User: A tyrosine sits in the sheet that forms this site, near an isoleucine and a leucine. The target is a DUF4440 domain-containing protein from a Rhodospirillaceae bacterium, and the binder is a 93-residue minibinder.

Target: MSIAEKVILSHHQSINEGDTEAYLNTICFPFTFHRYDGQFYRITCIESYRSEYPMPWELIRNYEPGWSYTELEELEEVTKSSTQLAYKLVARRITSEGKTSTIFQAIWVLGRTKDTWGVQTRYNLGIFNGNEDLAA

Starting binder: NDLEDYLDEAIEIVEEEFPDLDGEFEVIVATQFPSGNVLVFFKFSPDDDDDDDDELRFILIVFTEKPDGDVDVDVYDIVIDRDGNTTVTRRRR

In silico complex, binder last:
Amino acid sequence: MSIAEKVILSHHQSINEGDTEAYLNTICFPFTFHRYDGQFYRITCIESYRSEYPMPWELIRNYEPGWSYTELEELEEVTKSSTQLAYKLVARRITSEGKTSTIFQAIWVLGRTKDTWGVQTRYNLGIFNGNEDLAA
Amino acid sequence: NDLEDYLDEAIEIVEEEFPDLDGEFEVIVATQFPSGNVLVFFKFSPDDDDDDDDELRFILIVFTEKPDGDVDVDVYDIVIDRDGNTTVTRRRR
């Protein structure tokens, strides 16, 4: 398993666990993400994230109150630059009863600062205005 | 409209909107939502493999079906430079 894939899995698992500091420690700033309202947001530093933005699990629970965890099904590097790696992933949100509520696709782009990799950009492509956030 | 029709249109749009880009557009995600909206995400691969360009480029196209049957098309040009600075430029509405 590559270092980049380990960062993706840590980022993913920290969201399932609702572990704020573990989650933030997998991010490379400036951090850009596609939010539930269909717009792109940019967060310049960890302090701004912590104080001004909801965590992913808070957002997920607002849209899917029965959500228990997200299962990562597919992970594939789709492109890269000298300093970034872009991954396509397929994921499913699982309810407390063990049922799949949502299947979605995303592009996560990893950046590197010195020798430390972090998630720098997320495009959650099942997340576009309220109804599209819950792809069939 | 089915996803394949929108996919064909998305391919035409990227070629029409970005004629100055020498390279290949490849669809990496295509999704139709229950609302009927369609989202197509492209990566752009420059033709020149010797380019020292340290950026990533994606194109996101969103088709929004209106009640009267018209379709709005939004095109997002997404450029991520070597330092991770992301520029999102929206075209058309």

How do they meet?

Model: The binder lays its strands across that tyrosine, the target's Y123, and nearby I107 and L125. All structures and outcomes here are computed predictions, untested by experiment. Mutations are always in the binder, and the residues they contact are the target's.

User: Take I28R, F41H, V62L and I80A. I28 touches I107 and hydrogen-bonds through its backbone to K88. F41 covers I107, Y123 and L125, V62 meets F128, and I80 meets V109. I claim this variant binds better than the start. Agree?

Model: Disagree; predicted binding is far worse, with no reliable pose. Charged or polar groups may suit this greasy patch poorly, but no single mutation can be blamed.

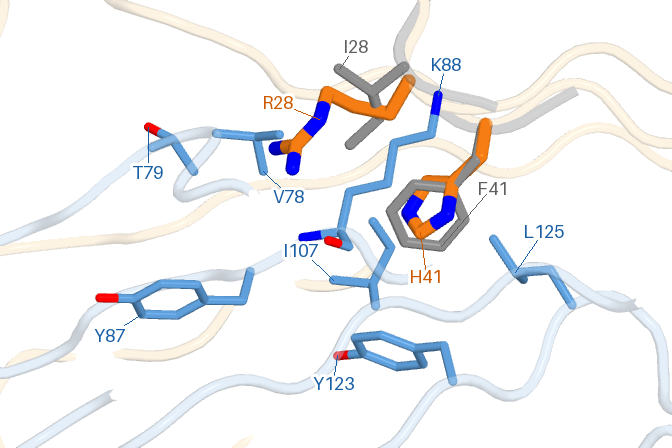
I28R and F41H on the earlier pose near I107, Y123 and L125, with old side chains gray, new ones orange and target residues blue. Here and below, any dashes link polar atoms that lie close in one sampled model; some don't hold up in repeat predictions, and the text doesn't count them.

User: What do N37G, F41E, Y76F and I78L do to binding? N37 grazes F128 and N129, F41 covers the greasy patch, Y76 and I78 touch F40, and I78 also meets Y123.

Model: They sharply weaken it in the model, leaving the pose uncertain. Burying glutamate among hydrophobic side chains is a plausible cost.

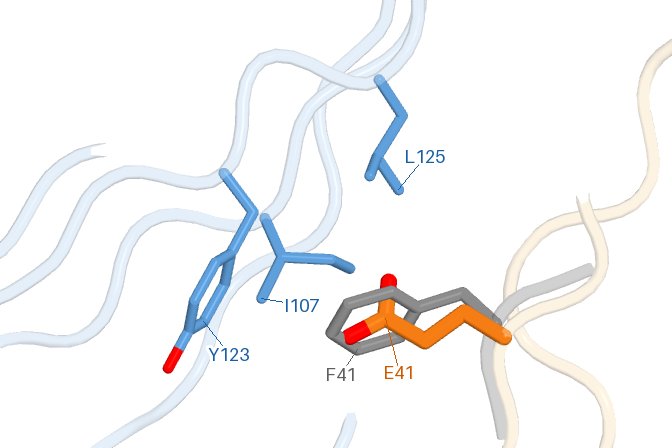
F41E on the earlier pose, beside I107, Y123 and L125.

User: Tighter or looser after I28L, T31I, F33M and N85E? I28 contacts I107 and K88, T31 hydrogen-bonds to Q105, F33 rests on G126, and N85 hydrogen-bonds to R42.

Model: Much tighter, by prediction, so this becomes the current lead. L28 keeps the old contacts and adds V78. I31 lies against Q105, L125 and G126, M33 reaches E132 as well as G126, and E85 forms a salt bridge with R42. Broader packing and charge pairing probably share the credit.

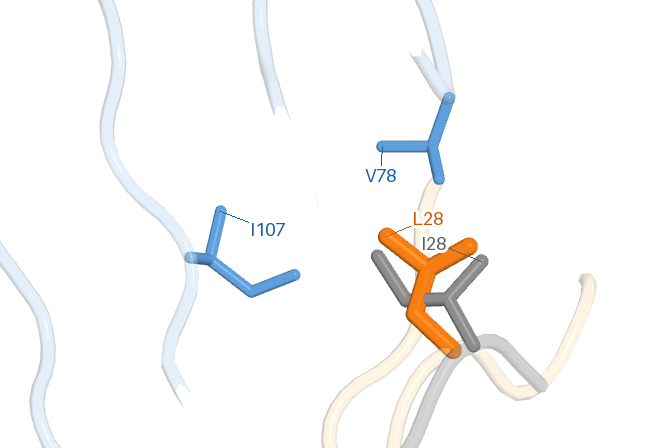
I28L beside the target's V78 and I107.

User: Is a variant with S35K, F58L, Y76H and D83G worse than the current lead? S35 has no steady partner, and F58 covers T79, I107 and V109. Y76 touches F40 and G38, hydrogen-bonding to the latter's backbone, while D83 brushes Q84 and Q120.

Model: Yes, it is predicted to be far worse, without a dependable pose. Shrinking both aromatic residues may leave gaps.

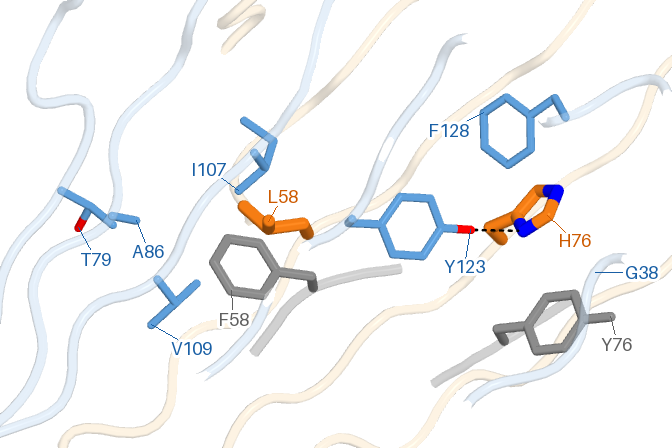
F58L and Y76H with the target's G38, T79, I107 and V109.

User: Next come L39F, F58Q and G84Q. L39 touches L125, F58 covers T79, I107 and V109, and G84 skims P30, Q84 and Q120. Claim: this beats the current lead.

Model: Disagree; expected binding is far worse, and no convincing pose emerges. Glutamine at binder position 58 may be too polar for its surroundings, or the larger residues may crowd the interface.

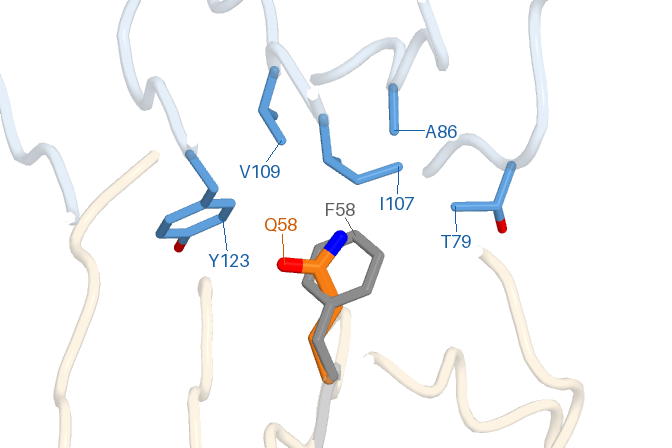
F58Q on the earlier pose, near T79, I107 and V109.

User: What happens with L28K, I31F, L56M and D83Y? L28 contacts V78, I107 and K88; I31 meets Q105, L125 and G126; L56 lies along K80, S81 and Q84; and D83 grazes Q84 and Q120.

Model: Modelled binding weakens greatly, and the placement is unclear. One suspect is the new lysine, which brings charge to a hydrophobic spot near the target's own K88.

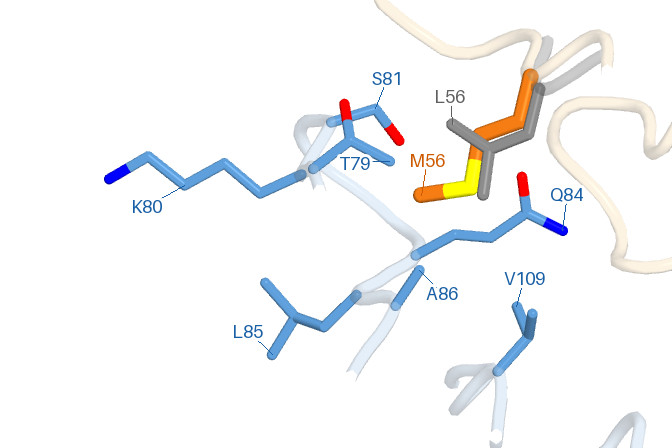
L56M beside the target's K80, S81 and Q84.

User: Tighter or looser with M33Y, Y76N, I78W and R82H? M33 touches G126 and E132, Y76 contacts G38 and F40, I78 meets F40 and Y123, and R82's backbone hydrogen-bonds to T83.

Model: Far looser, the prediction says. The binder shifts: Y33 lands on Q84, N76 and W78 only graze V78 and I107 respectively, and H82 has no steady partner. The binder's L28 and V29 lose I107, and I31 loses L125. The bulkier rings may not fit the original arrangement.

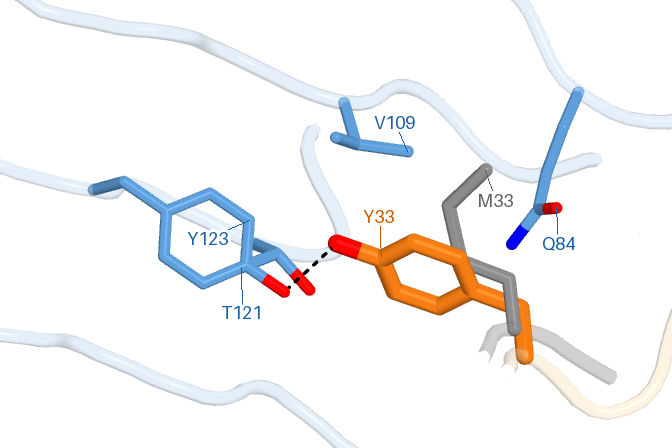
M33Y with the old binder laid onto the new pose, near Q84, V109, T121 and Y123.

User: Is E85K alone worse than the current lead? E85 makes the salt bridge with R42.

Model: Yes, far worse as computed, with no trustworthy pose. This mutation is isolated, and the likely reason is that attraction to the target's arginine becomes repulsion.

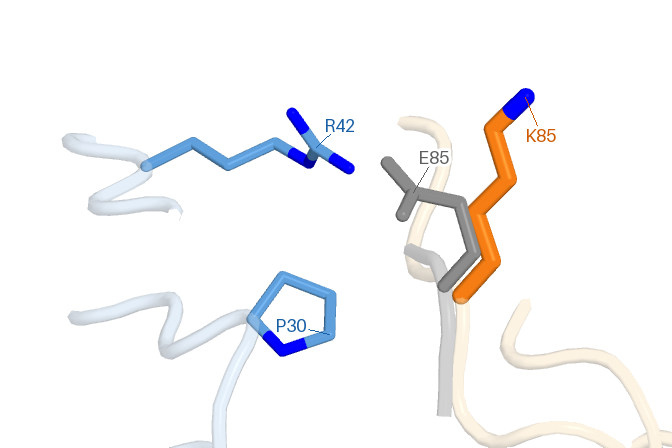
E85K near the target's P30 and R42.

User: Consider A30G, L56S and E85Y. A30 brushes Q105, L56 lies along K80, S81 and Q84, and E85 pairs with R42. I say binding improves. Agree?

Model: Disagree; it is predicted to fall steeply, and the pose is unresolved. Tyrosine cannot form the salt bridge, serine offers less packing surface, and glycine may loosen the strand.

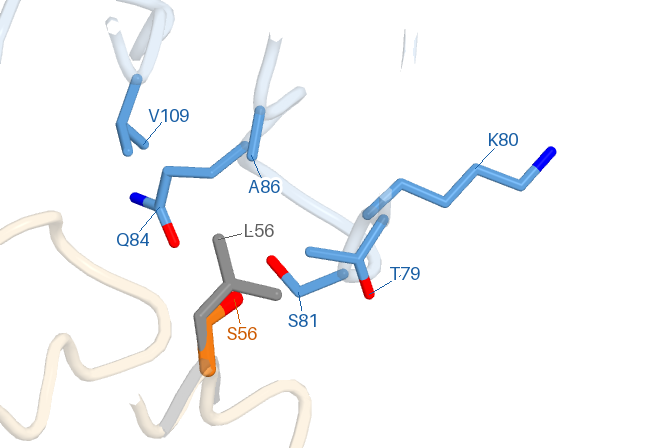
L56S on the earlier pose, near K80, S81 and Q84.

User: What do Y76M, E85Q and T86V do? Y76 contacts G38 and F40, E85 pairs with R42, and T86 touches T32.

Model: They weaken predicted binding. M76 has no lasting contact, Q85 keeps a hydrogen bond to R42 without the charge pairing, and V86 touches T32 and F40. The added packing apparently cannot cover the losses.

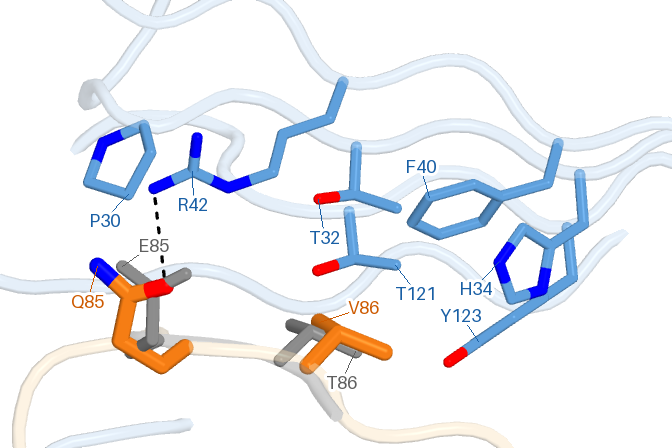
T86V and E85Q with the target's T32, F40 and R42.

User: Tighter or looser after E65V? E65 has no steady contact with the target.

Model: Tighter in the model, and this variant becomes the current lead. V65 makes no steady contact either, but the binder's M33 now touches D133, and S35 and N37 hydrogen-bond to it. The effect looks indirect. Valine favors strands and might steady this one, though the contacts don't establish why.

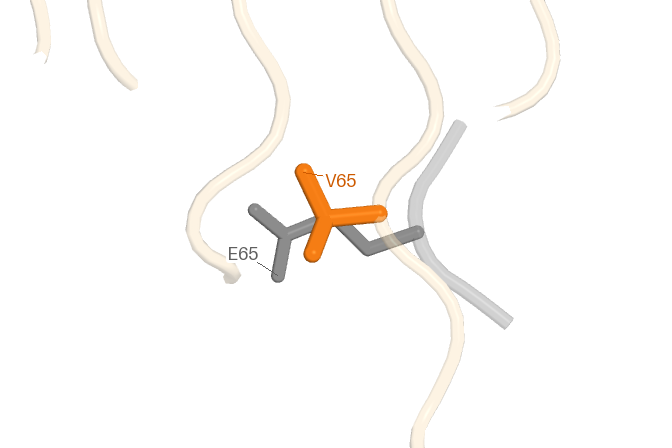
E65V, with no target residue close enough to be drawn.

User: Is the F41H, F58D and Y76F variant worse? F41 covers I107, Y123 and L125, F58 covers T79, I107 and V109, and Y76 touches F40.

Model: Yes, far worse by prediction, with no credible pose. Polar groups replace both phenylalanines around the target's I107, probably spoiling the hydrophobic center.

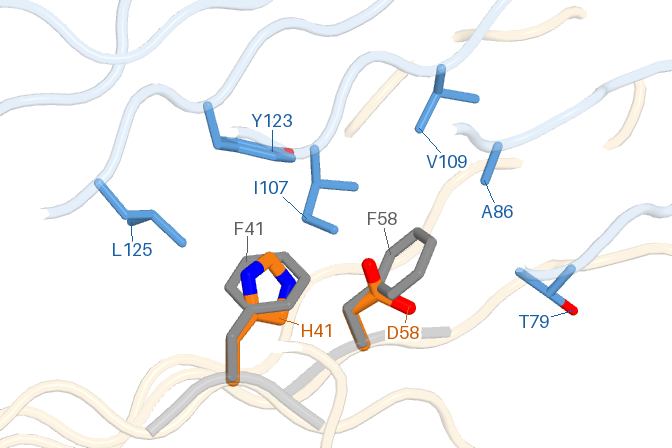
F41H and F58D on the earlier pose, near I107, V109, Y123 and L125.

User: Now F41L, K43S, D51L and E85S. F41 covers its usual patch, K43 touches T79 and hydrogen-bonds to V78's backbone, D51 has no steady partner, and E85 pairs with R42. Claim: this outdoes the current lead.

Model: Disagree; computed binding is far worse. L41 loses Y123, S43 keeps only T79, L51 grazes S82, and S85 merely hydrogen-bonds to R42. The binder's L56, L60 and R82 gain contacts, but L28 loses I107 and I31 loses Q105 and L125. The shorter side chains seem to hold the site less fully.

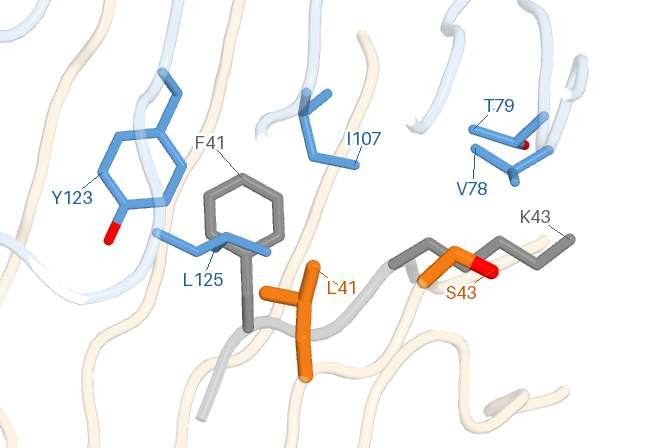
F41L and K43S with the target's V78, T79, I107, Y123 and L125.

User: What do D51T, D54Q and I80G do? D51 lacks a steady partner, D54 skims S81 and S82, and I80 touches V109 and T121.

Model: They greatly weaken expected binding, and no firm pose appears. Glycine removes a packing side chain and may destabilize its strand.

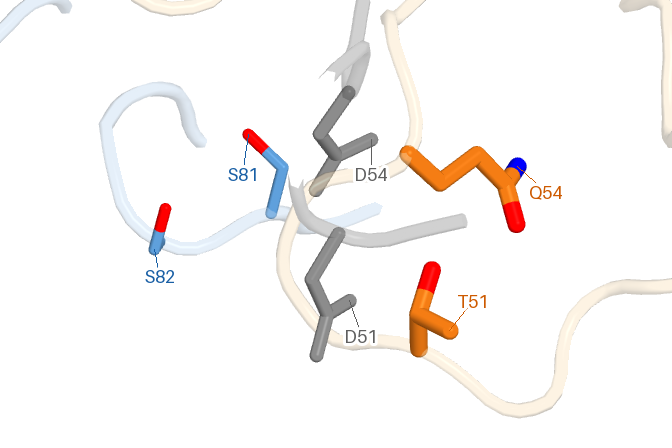
D54Q and D51T near the target's S81 and S82.

User: Tighter or looser with P34D, F41L, D54N and D83E? P34 touches F128, and F41 covers I107, Y123 and L125. D54 skims S81 and S82, while D83 brushes P30, Q84 and Q120.

Model: Much looser as modelled, with the pose in doubt. Losing the central ring could matter, as could losing the proline's rigidity.

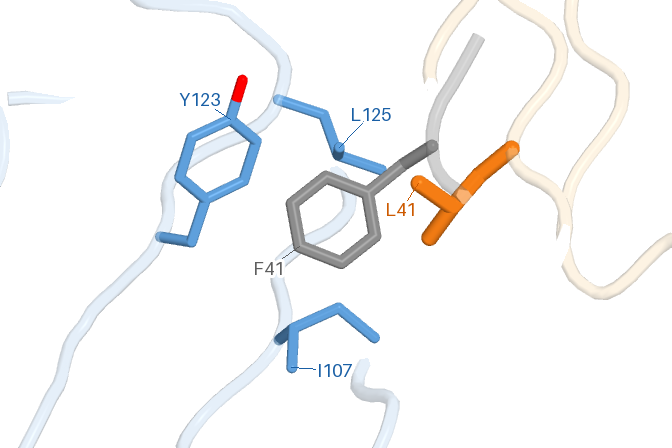
F41L beside the target's I107, Y123 and L125.

User: Is a variant with L28I, P34L, F41W and D54N worse? L28 contacts V78, I107 and K88, P34 touches F128, F41 covers the same patch, and D54 skims S81 and S82.

Model: Yes, it is predicted to be far worse. W41 and N54 keep their partners, L34 moves to I127, and I28 keeps its packing but loses the backbone bond to K88. The binder's I31 loses Q105, and M33 and S35 lose D133. The first strand and its loop seem disturbed, though it is unclear by which mutation.

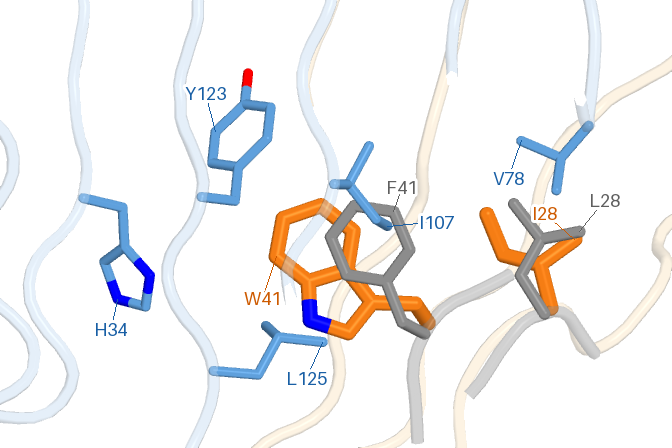
F41W and L28I with the target's V78, I107, Y123 and L125.

User: Take D52G, I80K and T86E. D52 has no steady partner, I80 touches V109 and T121, and T86 touches T32 and hydrogen-bonds to T121. Claim: this beats the current lead.

Model: Agree; predicted binding is better, and all three carry forward. G52 stays without a steady contact. The binder's K80 lies against Q84 and V109 and hydrogen-bonds to T121, while E86 hydrogen-bonds to T32, H34 and Y123. M33 gains I127, F58 gains Y123, and S35 trades D133 for E132, although I31 loses Q105 and L125. Long side chains with polar tips probably suit this region by both packing and bonding.

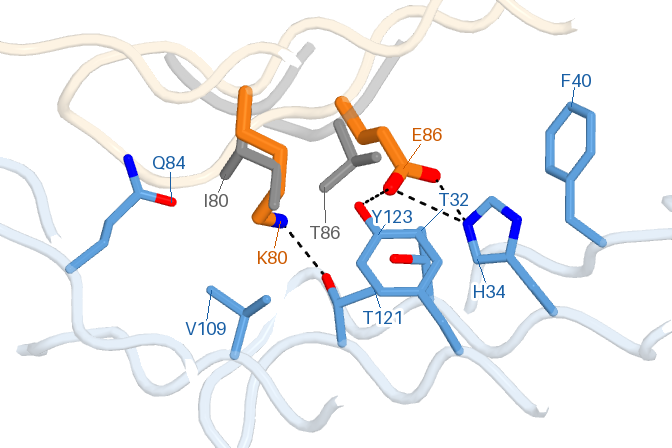
T86E and I80K with the target's T32, H34, V109, T121 and Y123.

User: Which design is best overall?

Model: That last variant, which has a confidently modelled interface and is predicted to bind far better than the start. It carries I28L, T31I, F33M, D52G, E65V, I80K, N85E and T86E.

Final binder: NDLEDYLDEAIEIVEEEFPDLDGEFEVLVAIQMPSGNVLVFFKFSPDDDDDGDDELRFILIVFTVKPDGDVDVDVYDIVKDRDGEETVTRRRR

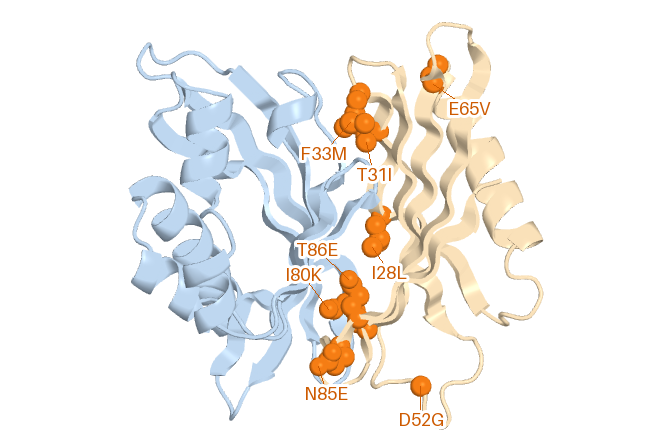
The final complex, target pale blue and binder pale orange, with side chains that differ from the start as orange spheres.

User: So what does this target want?

Model: The predictions favor a hydrophobic center, with the binder's F41 over I107, Y123 and L125, F58 against T79 and Y123, and L28 against V78 and I107. Binder residues I31, M33 and P34 extend the packing along target residues 126 to 128, and L56 covers the stretch around S81.

Around that center, they favor glutamate at binder position 85 for R42, another at 86 for T32, H34 and Y123, and a long side chain at 80, such as lysine reaching T121. Valine at 65 appears to help indirectly.

The clearest thing to avoid is positive charge facing the target's R42. The predictions also disfavor replacing the binder's F41, F58 or Y76, putting charge at 28, or trimming 80 to alanine or glycine, though those warnings all come from combined mutations.